# Substitutions in a nanobody against a Filimonas ArsR-type protein

The starting design is a 112-residue nanobody (VHH) set against the strands and neighbouring loops of its target, an HTH arsR-type domain-containing protein from Filimonas.

Target sequence: MAKKAVTPKSSNNSADSLAFNKSALKQNVLILRAIDHPLRQKLLKLIDKKKNITVKEIKAKNVIDGVIVSQHLAILRKAGLVTSEKFGRIVSYTINYATFDKAMAKFNEVSK

Starting nanobody: EVQLVESGGGLVQAGGSLRLSCVASGIILDYRILAWYRQPPGNERDWVATIAYTETDSADSVKGRFTVSRDNAKNTLYLQMNSLEPEDTATYYCWDGPSKIWGQGTLVTVSS

Here is the predicted structure of the unmutated complex.
Amino acid sequence: MAKKAVTPKSSNNSADSLAFNKSALKQNVLILRAIDHPLRQKLLKLIDKKKNITVKEIKAKNVIDGVIVSQHLAILRKAGLVTSEKFGRIVSYTINYATFDKAMAKFNEVSK
Amino acid sequence: EVQLVESGGGLVQAGGSLRLSCVASGIILDYRILAWYRQPPGNERDWVATIAYTETDSADSVKGRFTVSRDNAKNTLYLQMNSLEPEDTATYYCWDGPSKIWGQGTLVTVSS
Repeated sequence: MAKKAVTPKSSNNSADSLAFNKSALKQNVLILRAIDHPLRQKLLKLIDKKKNITVKEIKAKNVIDGVIVSQHLAILRKAGLVTSEKFGRIVSYTINYATFDKAMAKFNEVSK
Repeated sequence: EVQLVESGGGLVQAGGSLRLSCVASGIILDYRILAWYRQPPGNERDWVATIAYTETDSADSVKGRFTVSRDNAKNTLYLQMNSLEPEDTATYYCWDGPSKIWGQGTLVTVSS
């Protein structure tokens, strides 16, 4: 039947209009979860204030167990919110503002 | 406005010593991540040494021969270079981590 080809074509885009981008959705959830913790917010503010700060200085300024600080920095790094750089044995952190601004832009849109 | 100005480069015989200076204006160098890089003729810029708060480290190729230091009263970063080799011939740059500003460089030529 030569006329059956019309039916499958008409339904493709309506299914795609409801399909979520699962990869982007997962990434956005990871970013928001990484931000939604009091210690990680404190770390982000400190790194932002200093613009480029070493792990040793982060640990000294927070008076918090260094293992715990390292675990939270790893969470922030995996979410793309901070970037690390090494100078031999010295490790420093900076904010990835693009990731942070994207997450905050979505939050501001929702809260209108 | 942040500016970094290097000086102290020149021609030196192999085995000799030089001290490079990097004078900063528009920032106070206390407790900042500061580094020296070098660019040999026809090559890419390579990391040399970093000072951050109470830590220093340097590239393996210069370890034991080069020492990075800071004089807060003079707002100046130094690189003391001892036992110079012809392979140390390069333009040396200072770099400020928080602002990501480079100096304009000072040429060091080591003759055999």

Residues are numbered sequentially along each chain, without an antibody numbering scheme. The binder's W47, T50 and W95 gather around target F87, while its T50, E55 and D57 lie against target I90. Binder I33 and G97 meet the loop carrying target N52.

All structures and effects described here are model predictions, untested by experiment. Each trial alters the template, meaning the best binder design so far.

## 1. A52→T

Binder A52, in CDR2, only grazes target T54. Predicted binding strength for the A52→T variant seems about level with the template, which is kept.

Threonine rests against target T54 and I90, but binder E55 loses contact with target K56. Small gains and losses may cancel.

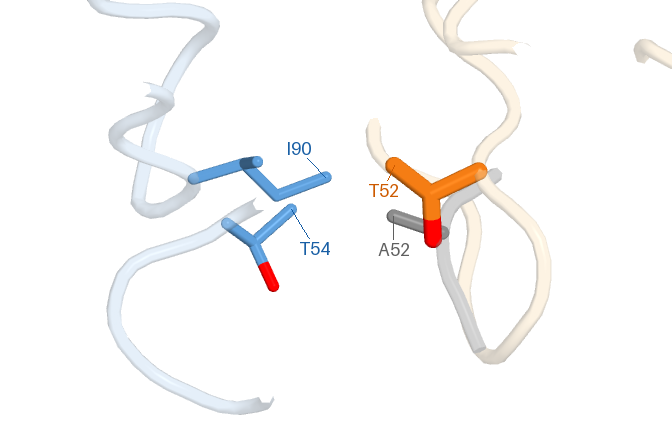
A52→T beside target T54 and I90, with the old side chain gray, the new one orange and target residues blue. Only one of the repeated predictions is pictured each time, with dashes for its possible hydrogen bonds; the text goes by what most predictions agree on, which may be fewer bonds.

## 2. Y53→L/T56→S/D57→P/G97→Y

In CDR2, Y53 and T56 brush target E57 and I90 respectively, and D57 hydrogen-bonds to the backbone of target R89. In CDR3, the backbone of G97 bonds to target N52. The variant behaves as a compromised binder in the model and is set aside.

No reliable bound arrangement emerges. Proline may distort CDR2, or tyrosine may need more room than glycine leaves, but the four effects cannot be separated.

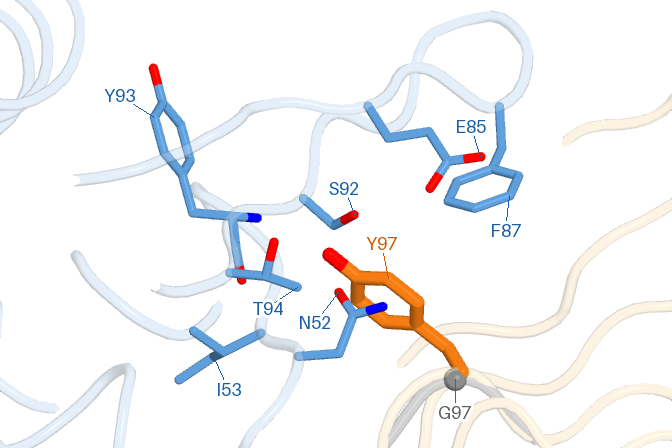
G97→Y laid onto the template's pose, near target N52, E85, F87 and S92.

## 3. I33→S/E55→Y/T56→K/G97→L

I33, in CDR1, lies against target N52, I53 and T54, and binder E55 against target K56 and I90. Binder T56 skims target I90, while G97 makes its backbone bond to target N52. As far as binding goes, this set is predicted to be detrimental.

The model cannot place the variant with confidence. One possible cost is electrostatic: CDR2 loses an acid and gains a lysine while facing the positive target residues K56 and R89.

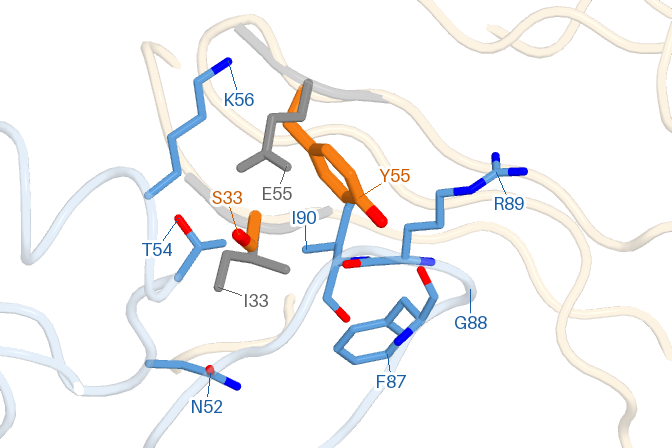
I33→S and E55→Y overlaid on the template's pose, with target N52, T54, K56 and I90.

## 4. I33→V

This substitution takes one methyl group from the CDR1 side chain touching target N52, I53 and T54. It greatly improves predicted affinity, and the variant becomes the template.

Valine keeps the contact with target N52 and exchanges the other two for target F87. Binder K63 also no longer sits near the like-charged target R89. The nanobody may settle differently, though these contacts do not fully explain so large a gain.

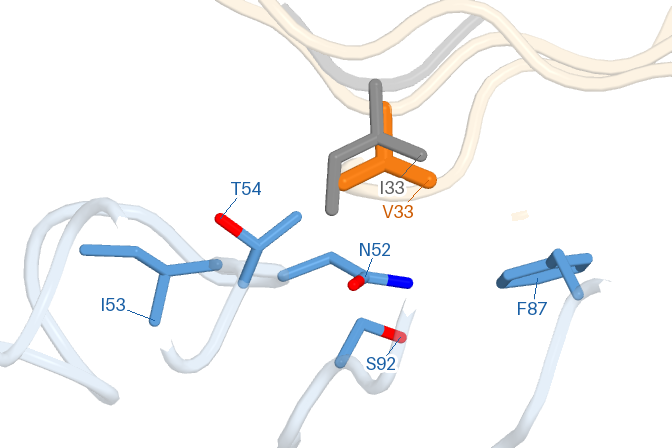
I33→V among target N52, I53, T54, F87 and S92.

## 5. T50→I/D57→I/W95→E/G97→S

Binder T50 and W95 both touch target F87, D57 bonds to the backbone of target R89, and G97 now just reaches target N52. Versus the template, the variant is predicted to bind far worse.

Its placement is uncertain. Glutamate at binder position 95 removes an aromatic partner for target F87 and might be repelled by target E85, although any of the substitutions could contribute.

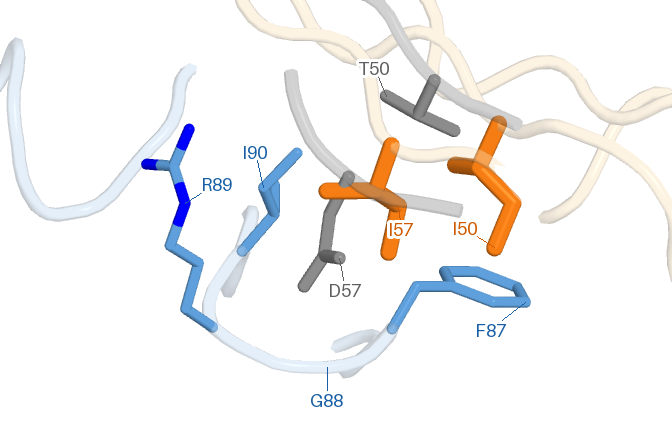
D57→I and T50→I with target F87, G88, R89 and I90.

## 6. E55→Y/D57→F

Both CDR2 acids touch target I90. E55 also hydrogen-bonds to target T54 and lies along target K56, while D57 bonds to the target backbone. Computed binding strength for the variant is far lower than for the template.

There is no dependable pose to inspect. Two bulky rings plausibly fit poorly where acids supplied hydrogen bonds near positive charges.

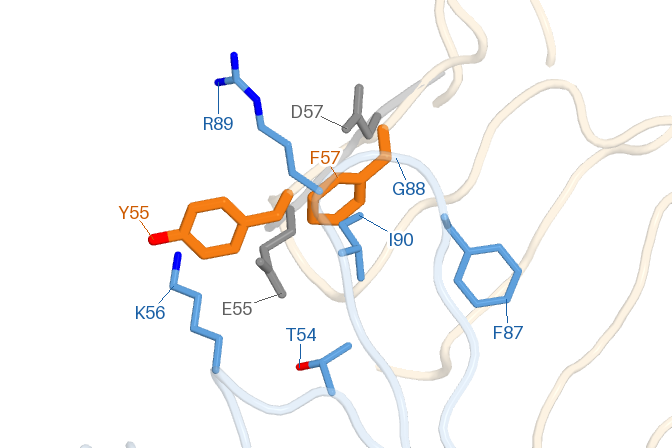
E55→Y/D57→F superposed on the template's pose, near target T54, K56, R89 and I90.

## 7. Y53→R/D57→G/W95→R/P98→L

In CDR2, Y53 grazes target E57 and D57 bonds to the backbone of target R89. In CDR3, W95 rests on target F87 and P98 on target N52. The variant behaves as an improved binder in the model, and all four substitutions enter the template.

The new R53 forms a salt bridge with target E57, and R95 forms one with target E85. L98 spreads across target K51, N52 and T94, with a backbone hydrogen bond to that asparagine. G57 gives up the aspartate's bond, while binder V33 gains one to target N52 and binder A35 meets target F87. Charge pairing and broader packing probably outweigh the losses, but no single substitution can take the credit.

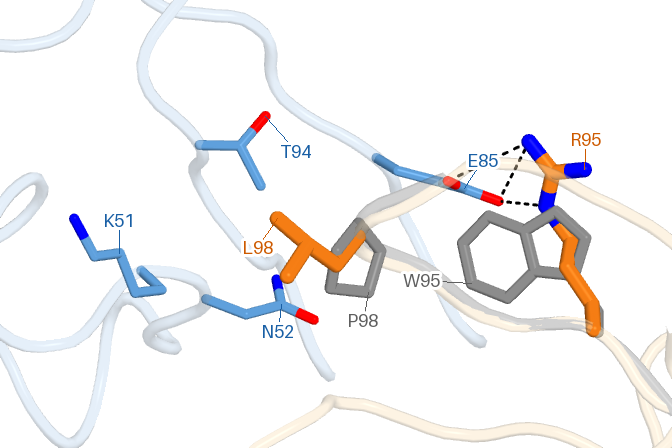
P98→L and W95→R with target K51, N52, E85 and T94, the old binder laid onto the new pose.

## 8. R32→I/T50→L

R32, in CDR1, has only marginal contact with target N52, whereas T50, in CDR2, sits against target F87 and I90. For binding the target, the pair is expected to be detrimental, so the template stands.

Both new residues keep the same partners, but the surroundings shift. Binder V33 loses its bond to target N52 as binder R53 gains one, and framework Y37 leaves target F87 to bond with target E85. Leucine may disturb the fit around the phenylalanine, though these mixed changes give no clear explanation.

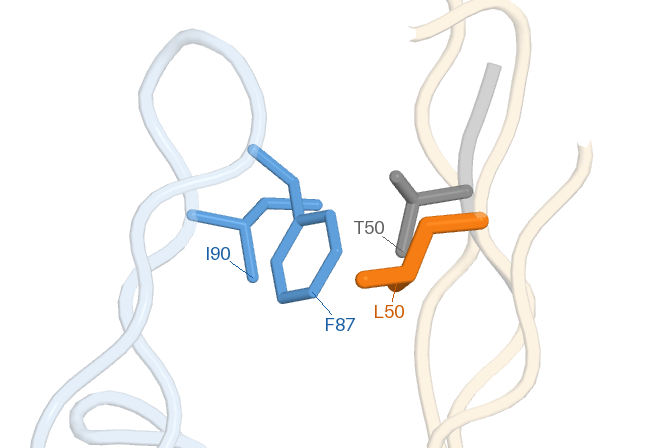
T50→L beside target F87 and I90.

## 9. T54→I/G97→S

The binder's T54, in CDR2, brushes target E57, and its G97 sits loosely among target N52, E85, F87 and T94. The pair improves predicted affinity, and both substitutions are carried forward.

I54 lies against K56 and E57 on the target helix. S97 hydrogen-bonds to target E85 and S92 and touches target F87. Binder R53 also gains a bond to the backbone of target N52. Serine seems to fill a small polar space, while isoleucine may cover the hydrocarbon portions of two charged side chains; either or both could drive the gain.

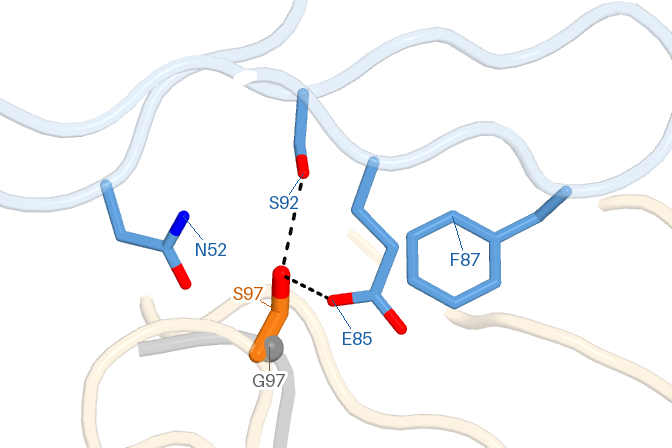
G97→S among target N52, E85, F87 and S92.

## 10. R32→L/A35→M/R53→Y/E55→S

In CDR1, R32 skims target N52 and A35 touches target F87. In CDR2, R53 pairs with target E57, and E55 hydrogen-bonds to target T54. Compared with the template, the variant is modelled as binding far worse.

No trustworthy pose results. Tyrosine cannot keep the salt bridge, serine has less reach than glutamate, and methionine may crowd target F87, so several costs could add up.

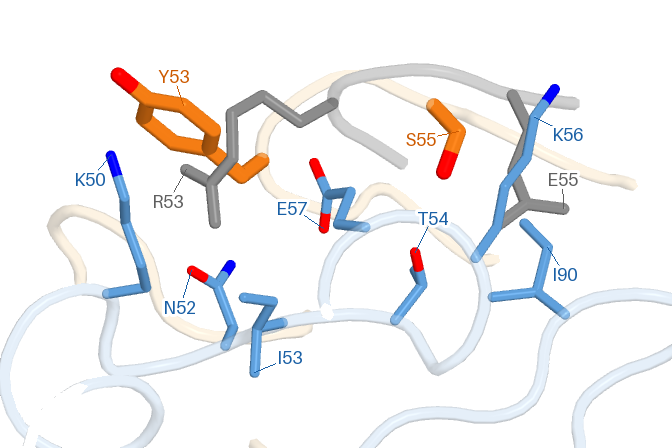
R53→Y and E55→S with target K50, N52, T54, K56, E57 and I90.

## 11. Y31→L/S97→L

Y31, in CDR1, lightly touches target N52, while binder S97 bonds to target E85 and S92. Predicted binding strength for this variant falls far below the template's.

L31 remains peripheral. L97 still touches target F87 but makes neither hydrogen bond, and binder V33 and A35 lose contact with that ring. The likelier cause is therefore L97, which puts nonpolar bulk where a hydroxyl had partners.

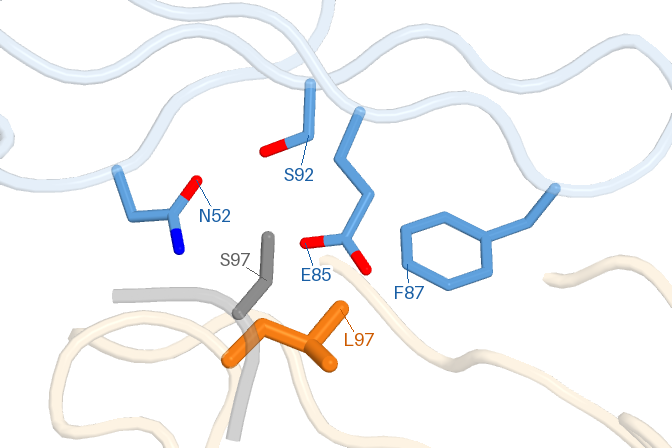
S97→L near target N52, E85, F87 and S92.

## 12. I54→Y/E55→Y/R95→H/S97→L

Binder I54 and E55 both lie against target K56, while binder R95 and S97 both engage target E85. In the model, the variant behaves as a severely compromised binder.

Its bound arrangement is unresolved. Histidine is shorter than arginine and mostly uncharged, and leucine has no hydroxyl, so both polar links to target E85 are probably lost. The adjacent tyrosines may add crowding.

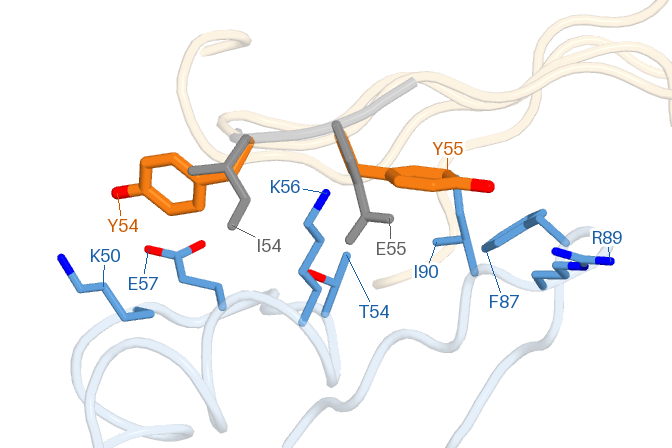
E55→Y and I54→Y laid onto the template's pose, by target T54, K56, E57 and I90.

## 13. G57→I/S97→Q

Binder G57 scarcely reaches target I90, and S97 links target E85 and S92. Where binding is concerned, the pair is predicted to be strongly detrimental.

The model offers no convincing placement. Glutamine can form hydrogen bonds but may be too long for the serine's space. Alternatively, branched isoleucine may strain CDR2 where glycine allowed flexibility.

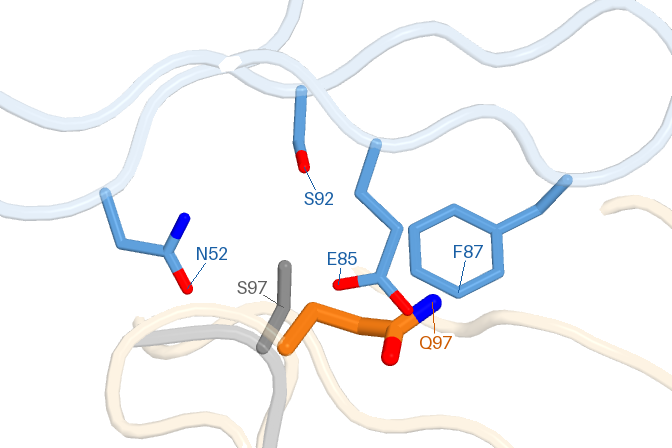
S97→Q overlaid on the template's pose, with target N52, E85, F87 and S92.

## 14. T50→N/A52→L

In CDR2, T50 contacts target F87 and I90, and A52 grazes target T54. The two substitutions sharply weaken predicted affinity.

Without a reliable pose, the reason is tentative. Asparagine's amide may suit the hydrophobic patch poorly, and leucine may be too large for a position that tolerates threonine in trial 1.

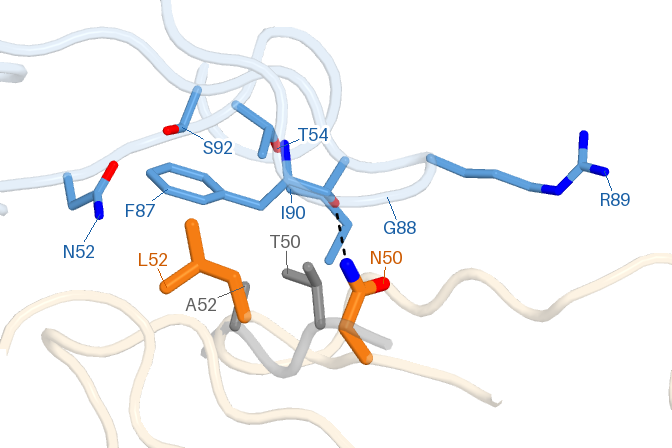
T50→N/A52→L near target T54, F87 and I90.

## 15. I54→S/S97→M

Binder I54 rests on target K56 and E57, and S97 offers its hydroxyl to target E85 and S92. Versus the template, the variant is expected to bind far worse.

S54 gains hydrogen bonds to target E57 but leaves target K56. M97 presses against target E85 and F87 without the serine's bonds. Binder A35 and Y37 come away from target F87, and binder T50 from target I90. The new bonds at the helix apparently cannot offset a poorer fit on the strands.

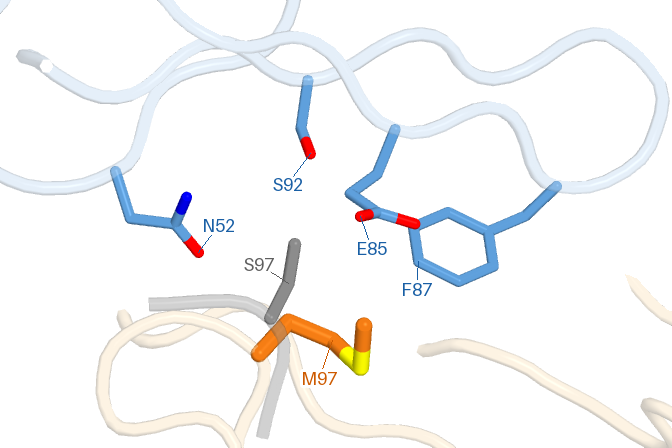
S97→M among target N52, E85, F87 and S92.

## 16. V33→I

Binder V33 touches target N52, F87 and S92, and its backbone bonds to the asparagine. With the original isoleucine restored, predicted binding strength seems about level with the template, so valine stays.

I33 contacts target N52, I53 and F87. Binder S97 gains a bond to target N52, but both it and binder Y37 lose contact with target F87. Valine's large advantage in trial 4 thus appears to depend on the surrounding residues.

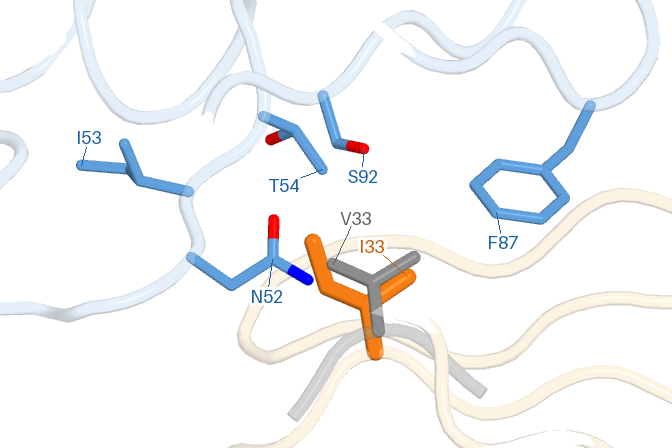
V33→I beside target N52, I53, T54, F87 and S92.

## The resulting design and what the target favors

The best design is the template from trial 9, carrying I33→V/Y53→R/T54→I/D57→G/W95→R/G97→S/P98→L. It is predicted to bind far better than the start, with moderate confidence in the modelled interface.

Final nanobody: EVQLVESGGGLVQAGGSLRLSCVASGIILDYRVLAWYRQPPGNERDWVATIARIETGSADSVKGRFTVSRDNAKNTLYLQMNSLEPEDTATYYCRDSLSKIWGQGTLVTVSS

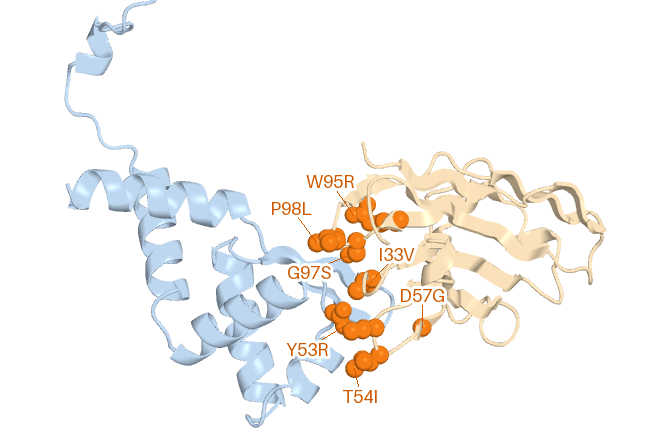
The final complex, with the target pale blue, the binder pale orange and side chains that differ from the start as orange spheres.

The predictions favor a close fit around target F87 and I90, supplied by modest side chains at binder positions 33, 35 and 50 and the framework aromatics Y37 and W47. Valine and isoleucine serve about equally at position 33 in this final setting.

Around that core, they favor complementary charges and hydrogen bonds: binder R53 with target E57, binder R95 and K100 with target E85, binder E55 with target T54, and a small serine at binder position 97 between target E85 and S92. Aliphatic side chains at binder positions 54 and 98 extend the packing. Most of these preferences are inferred from grouped substitutions.

The predictions argue against large side chains at binder position 97, since every variant with tyrosine, leucine, glutamine or methionine there fares worse. So does every variant that replaces binder T50 or E55, or puts proline or a bulky hydrophobic residue at position 57. They favor adding contacts at the edges while leaving target F87 uncrowded.